# Side-chain replacements in a nanobody designed against acylphosphatase

The target, acylphosphatase (acyP) from Lacticaseibacillus paracasei: MVKLAKQIVVRGRVQGVGFRWATKMIADNLDISGTIENRSDGSVFIQAAGEPLNLAKFVAKVKAGPNPYANVSTYEEQPLEDVPNFRGFQVTG

The starting nanobody (VHH): QVQLVESGGGVVQPGRSLRLSCAASGFTFSRWDMGWYRQAPGKQRELVASISDSGGYTKYADSVKGRFTISRDNSKNTMYLQMNSLKPEDTAVYYCAKDLYQPSPGYMDVWGQGTQVTVSS

Backbone model:
């Protein structure tokens, strides 16, 4: 099956509230591979790859906030042209 | 196995201070956002404060802003809650947590025994 990949930047109340680990749980449940990390500017950066329907579900859950403590105020995405060989979904930073 | 051990509670008069500690083991402490919750009798557990894995970002419940300070020392696998200007409303069992997301079926939610804070006049 065709896999799609995206890179995503989210801002808001997204650091220090368990965002990355909640997002990893969602990714694992939807069979999404990739990475997630905190950036020094307060944003969270995500690379996510998977089947198109599951990736769309993943994106929707991220936009809605992956747990009750997070609030996503801005969401930006871009396609990844060259899909890396991700090993599951990893919290990298 | 994941263990979280809370300490530093006690019985104090209003206006006094306490410092809570959370000793963590069984996981890579420095990779997790952490938080303090509290639960008063007959009430739901509520998030009091949270802190990012590096310590650079914190969040506080409105009821404790300006009075409580969360911190962590990743070299000692320990998180702290400095509680100043304590009020009777702060009376609760205080718990530390390594996961700020409520579990779904199949997820293991780990809580310690907690530490009792009682503020009475």
């Amino acid at each position: 099956m065709v896999k799609l990949a995206k890179q995503i930047v989210v801002r808001g109340r997204v650091q220090g509230v368990g965002f990355r680990w909640a997002t990893k749980m969602i990714a694992d449940n939807l069979d999404i591979s990739g990475t997630i990390e905190n950036r020094s500017d307060g944003s969270v950066f995500i690379q996510a790859a998977g089947e198109p329907l599951n990736l769309a579900k993943f994106v929707a859950k991220v936009k809605a906030g992956p747990n009750p403590y997070a609030n996503v105020s801005t969401y930006e995405e871009q396609p990844l042209e060259d899909v890396p060989n991700f090993r599951g979904f990893q919290v990298t930073g | 196995q994941v263990q979280l051990v809370e300490s530093g509670g006690g019985v104090v008069q209003p206006g006094r201070s306490l410092r809570l500690s959370c000793a963590a083991s069984g996981f890579t402490f420095s990779r997790w956002d952490m938080g303090w919750y509290r639960q008063a009798p007959g009430k739901q557990r509520e998030l009091v404060a949270s802190i990012s894995d590096s310590g650079g970002y914190t969040k506080y419940a409105d009821s404790v802003k300006g009075r409580f300070t969360i911190s962590r020392d990743n070299s000692k696998n320990t998180m702290y809650l400095q509680m100043n200007s304590l009020k009777p409303e702060d009376t609760a069992v205080y718990y530390c947590a390594k996961d700020l997301y409520q579990p779904s079926p199949g997820y293991m939610d780990v809580w310690g025994q907690g530490t009792q804070v009682t503020v009475s006049s």

Residues are numbered sequentially along each chain, not by an antibody scheme. Every structure and every effect on binding here is a computed estimate, plausible but unmeasured.

The site centers on the target's Q15–G18 loop and the helix after it, which carries R20, W21, A22 and M25. The binder's D33 hydrogen-bonds to the loop backbone and, like its D53, forms a salt bridge with target R20. The binder's R31 and W32 rest against target W21, while its framework residues Y37 and L47 meet Y69 on another target loop.

Each variant is built on the best design so far, initially the starting sequence, and compared with it.

## 1. W32->F + S52->Q

In the binder, W32 of CDR1 lies against target W21, and S52 of CDR2 just grazes target G16. Together, these replacements are predicted to diminish binding sharply.

No reliable bound structure emerges, so the new contacts are unknown. A smaller ring may cover W21 less well, or glutamine may crowd the target loop, but the pair cannot separate these possibilities. Neither is kept.

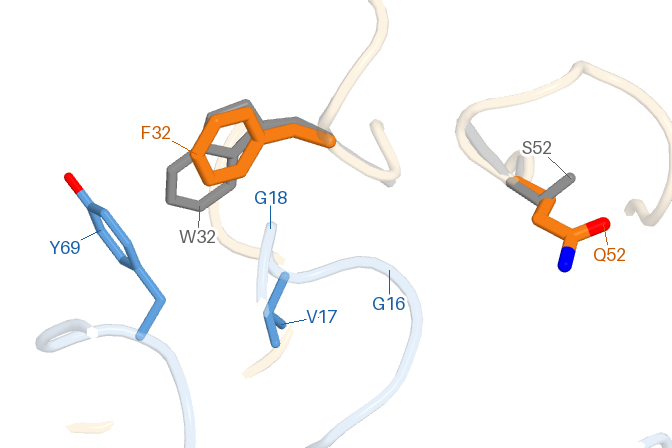
W32->F + S52->Q near target G16, V17, G18 and Y69, with the old binder overlaid on the new pose, old side chains in gray, new ones in orange and target residues in blue. In every panel, a dashed line is a polar contact in that particular model; the text goes by what most predictions agree on, which may be fewer bonds.

## 2. W32->F + Q102->W

Phenylalanine again replaces the tryptophan beside target W21, now with a change at the binder's Q102, a CDR3 residue without a stable target contact. This variant is also predicted to diminish binding greatly, and is dropped.

Its placement on the target is uncertain. The shared F32 is a suspect, but it never appears alone, and bulky W102 could equally be responsible here.

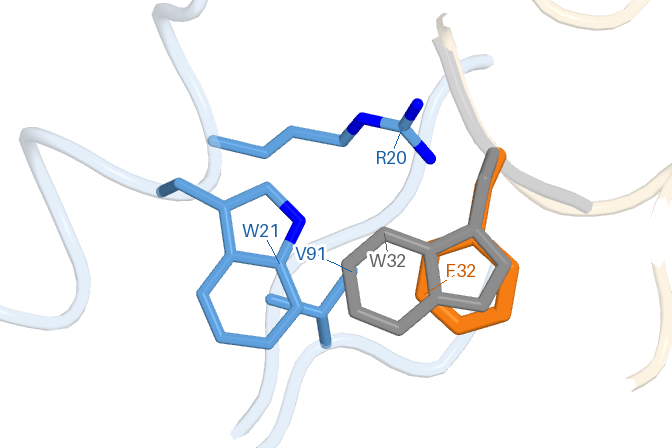
W32->F with target R20, W21 and V91, the old binder overlaid on the new pose.

## 3. S52->L + Q102->Y

Both binder side chains grow: S52, which only brushes target G16, and Q102, which has no consistent partner. The combination is predicted to diminish binding severely, leaving the starting design in place.

The modelled complex is too uncertain to show contacts. Crowding at either position is plausible.

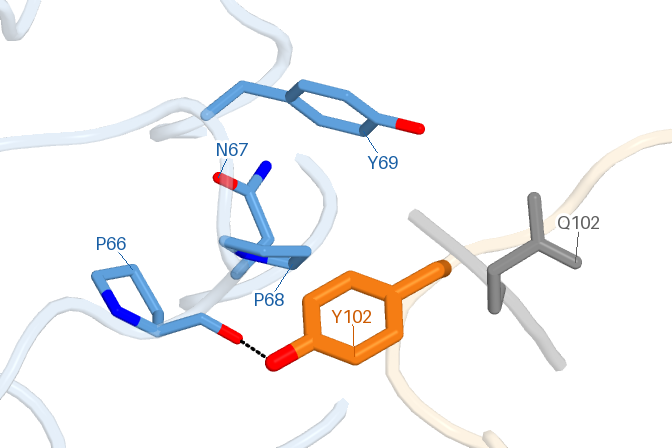
Q102->Y with target P66, N67, P68 and Y69.

## 4. W32->Y + Q102->T

The binder's W32, against target W21, becomes tyrosine, and its unengaged Q102 becomes threonine. This pair is predicted to boost binding, and both replacements enter the best design so far.

Y32 preserves the contact with W21, while T102 settles against target A22, M25 and N67. A short, branched side chain may suit this space between helix and loop. The added contacts point toward T102, although neither replacement is tested alone.

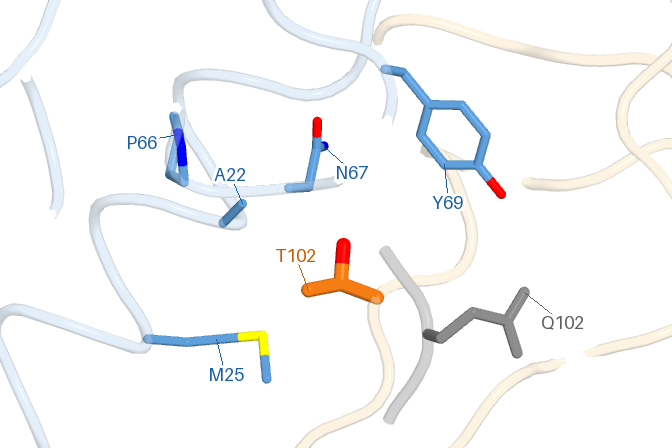
Q102->T with target A22, M25, P66, N67 and Y69.

## 5. S50->A + T102->Q

The binder's S50, in CDR2, hydrogen-bonds to the backbone of target G16, and its T102 touches target A22, M25 and N67. Replacing both is predicted to diminish binding by a wide margin, so S50 and T102 stay.

There is no trustworthy structure to inspect. Alanine lacks the hydroxyl for a side-chain hydrogen bond, and restoring glutamine probably gives up threonine's packing. Either could contribute.

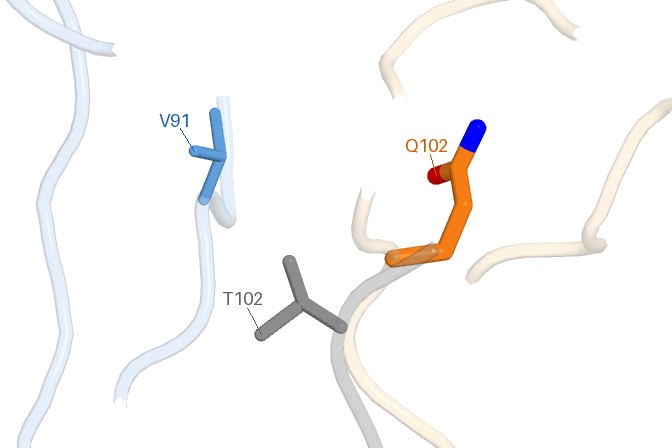
T102->Q with target V91, the old binder overlaid on the new pose.

## 6. D99->E + T102->Q

The same return to glutamine now accompanies a lengthening of the binder's D99, which sits in CDR3 against target W21. The result is predicted to diminish binding steeply and is set aside.

Again the binding geometry is unresolved. Glutamate keeps the charge, so its extra length may be awkward, but the recurring Q102 prevents a verdict on position 99.

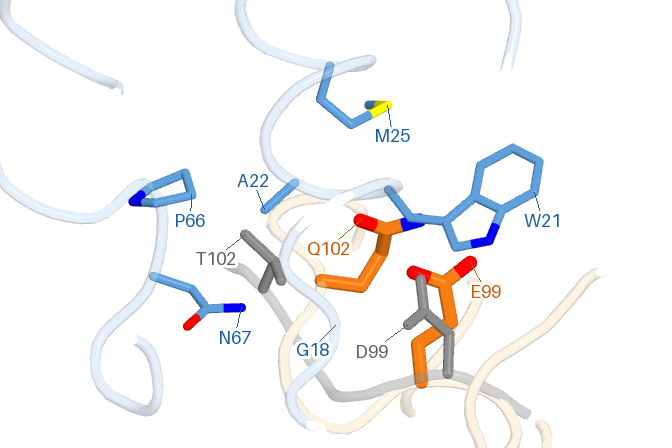
D99->E + T102->Q with target G18, W21, A22, M25, P66 and N67.

## 7. S52->L

Only the binder's S52, at the edge of target G16, changes here. By itself, leucine is predicted to diminish binding drastically, and serine is retained.

Although no dependable pose results, this variant isolates the position. Every variant that enlarges S52 fares badly, suggesting little room beside the target loop. A residue can make almost no contact and still need to be small.

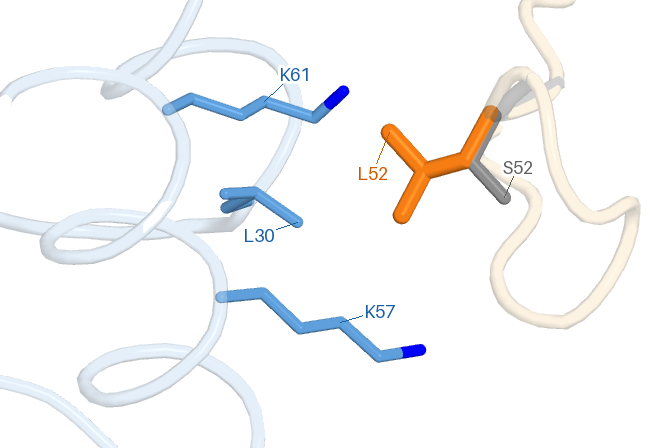
S52->L with target L30, K57 and K61, the old binder overlaid on the new pose.

## 8. K59->H

The binder's K59, in CDR2, lies against target R13 and V17, putting its positive charge near the arginine's. Histidine is predicted to boost binding and is carried forward.

H59 keeps both contacts, touches target G16 and hydrogen-bonds to the backbone of target Q15. Because histidine is mostly uncharged at neutral pH, it probably relieves the repulsion while still filling the space.

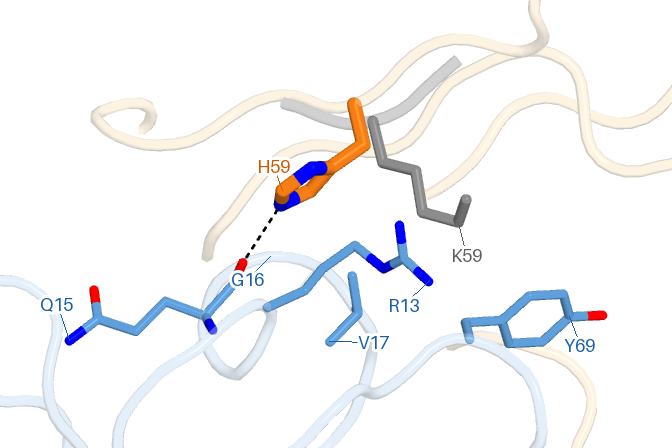
K59->H with target R13, Q15, G16, V17 and Y69.

## 9. S104->I

In the binder's CDR3, S104 makes only glancing contact with target M25. With isoleucine, predicted binding is essentially unchanged, so the replacement is not adopted.

I104 does pack against M25. Elsewhere, binder R31 gains contact with target W21, and binder D53 and H59 hydrogen-bond to target N38 and R13, respectively. These additions do not explain the flat outcome.

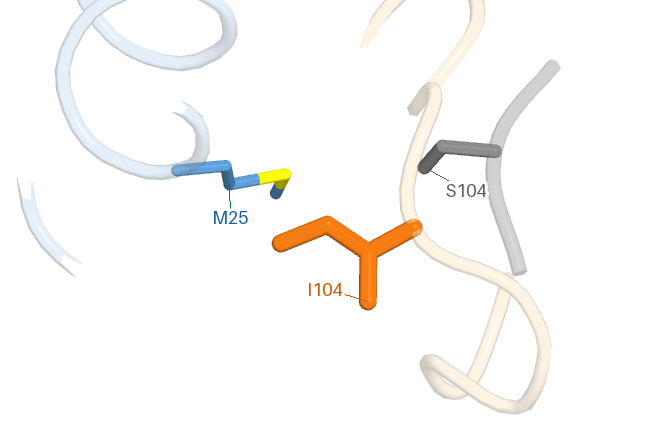
S104->I with target M25.

## 10. P103->L

The binder's P103, also in CDR3, rests on target P68. Leucine leaves predicted binding about where it was, and proline stays.

L103 finds no lasting partner, and binder R31 loses its hydrogen bonds to target W21 and V91. Meanwhile, binder S52, D53 and S104 gain contacts with target Q15, N38 and M25, respectively. The losses and gains may roughly cancel.

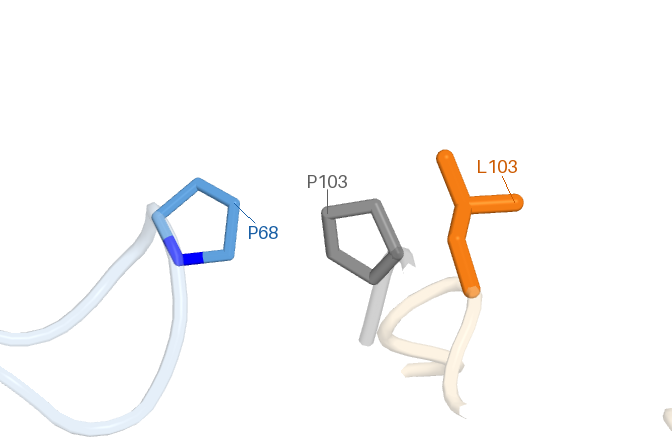
P103->L with target P68.

## 11. S104->E

The binder's S104, still just skimming target M25, now becomes glutamate. The replacement is predicted to boost binding and joins the best design so far.

E104 lies along target M25 and I26, hydrogen-bonds to N29 and forms a salt bridge with K61. The binder's Y101, T102 and P103 also gain packing, against target P68, A22 and N67, respectively. Since isoleucine reaches M25 without benefit, the carboxylate's polar contacts are the likely difference.

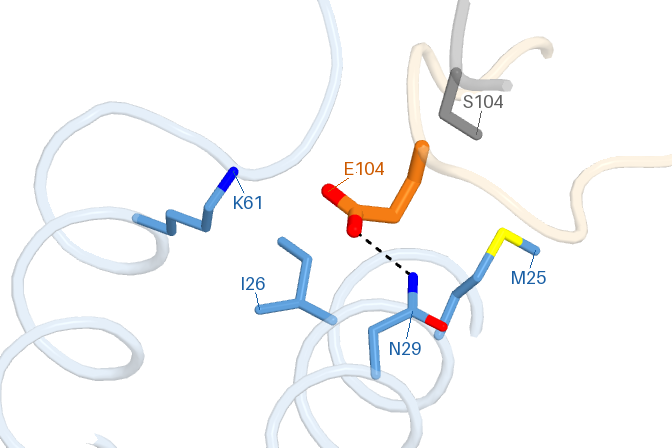
S104->E with target M25, I26, N29 and K61.

## 12. G106->V

Further along CDR3, the binder's G106 scarcely reaches target M25. Valine here is predicted to diminish binding strongly and is discarded.

V106 makes no sustained target contact. Binder T102, P103 and E104 lose their packing against target A22, N67 and M25, respectively, despite gains elsewhere such as a hydrogen bond from binder Y107 to target D28. Glycine may allow a backbone shape that holds its neighbors in place.

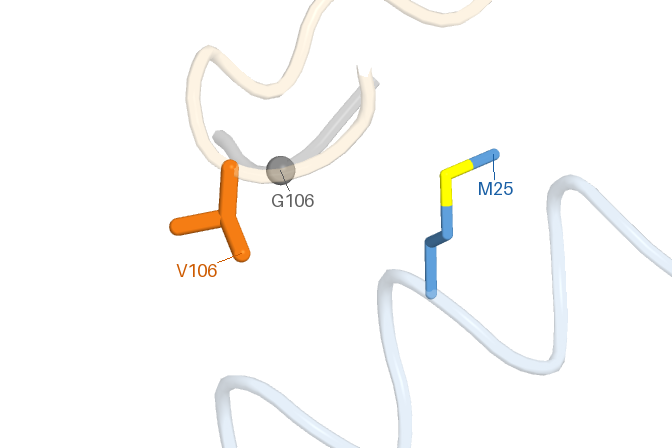
G106->V with target M25.

## 13. Y32->L + G106->R

The binder's Y32 leans on target W21, while its G106 is marginally in touch with target M25. Changing them together is predicted to diminish binding heavily, and neither replacement survives.

L32 still meets W21, but R106 has no stable partner. The contacts of CDR3 shift: D99 leaves target W21, and Y101 trades target P68 and Y69 for M25. This fits a need for glycine at 106, though the cost of leucine at 32 remains unknown.

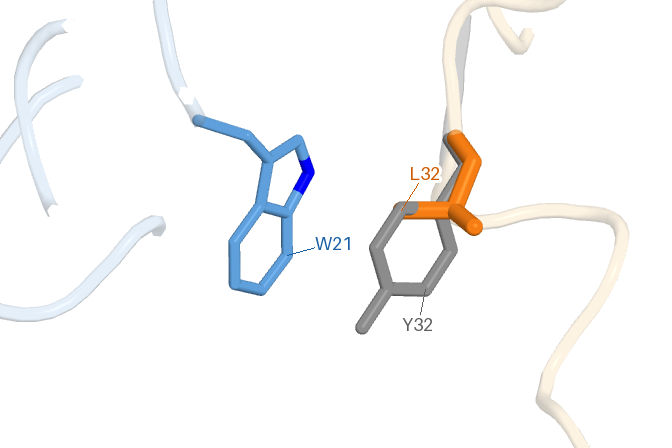
Y32->L with target W21.

## 14. D53->A + Y101->V

The binder's D53, in CDR2, forms a salt bridge with target R20, and its Y101, in CDR3, covers target P68 and Y69. Shortening both is predicted to diminish binding, so the best design so far stands.

A53 and V101 hardly reach those partners. Binder E104 also loses its salt bridge to target K61, and binder T102 its contact with target A22. Lost charge pairing and ring packing probably outweigh new contacts around target G16, G18 and R20, but each replacement's share is unclear.

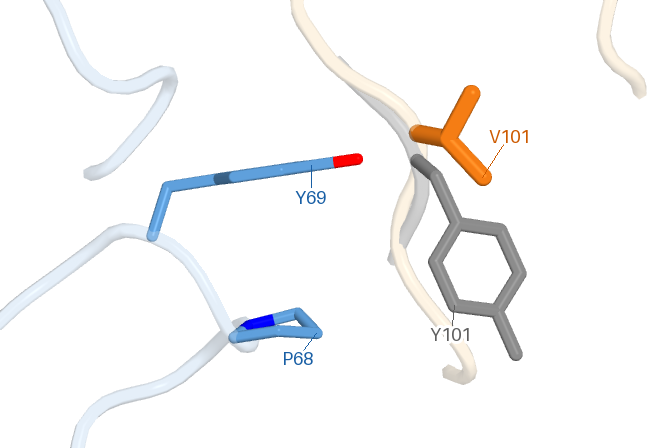
Y101->V with target P68 and Y69.

## The overall best design

Variant 11 is the best of the series: QVQLVESGGGVVQPGRSLRLSCAASGFTFSRYDMGWYRQAPGKQRELVASISDSGGYTHYADSVKGRFTISRDNSKNTMYLQMNSLKPEDTAVYYCAKDLYTPEPGYMDVWGQGTQVTVSS

It carries W32->Y + K59->H + Q102->T + S104->E, which together are predicted to boost binding greatly over the start, with a confidently modelled interface.

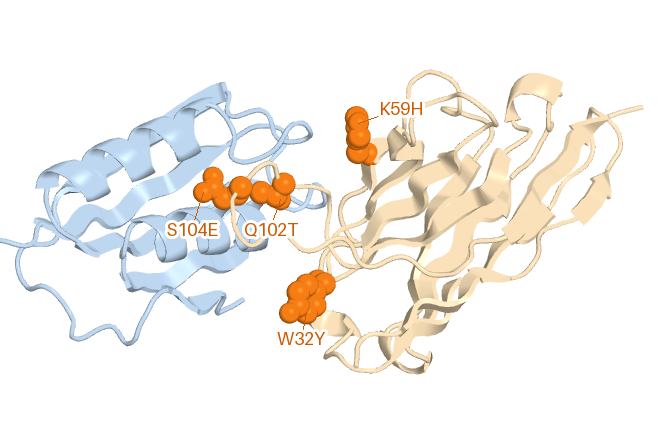
The final complex, with the target in pale blue, the binder in pale orange and side chains that differ from the start as orange spheres.

## What this target wants from a binder

The predictions favor polar groups facing the target's G16–G18 backbone and acids beside its R20, supplied by binder D33, S50 and D53. Around these, binder R31, Y32 and D99 meet target W21, while binder Y37, L47, L100 and Y101 give target Y69 an aromatic and hydrophobic surface. These roles rest mainly on modelled contacts, since none of these positions is varied alone.

The clearest predicted preferences in the binder are for mostly neutral histidine at 59, beside target R13, and glutamate at 104, reaching target N29 and K61. Tyrosine at 32 and compact threonine at 102 are favored as a pair.

The predictions argue against a positive charge next to target R13, a bulky side chain at binder position 52, and trimming binder D53 and Y101 together. They also favor keeping glycine at 106, which contacts little itself but appears to let CDR3 fit the target.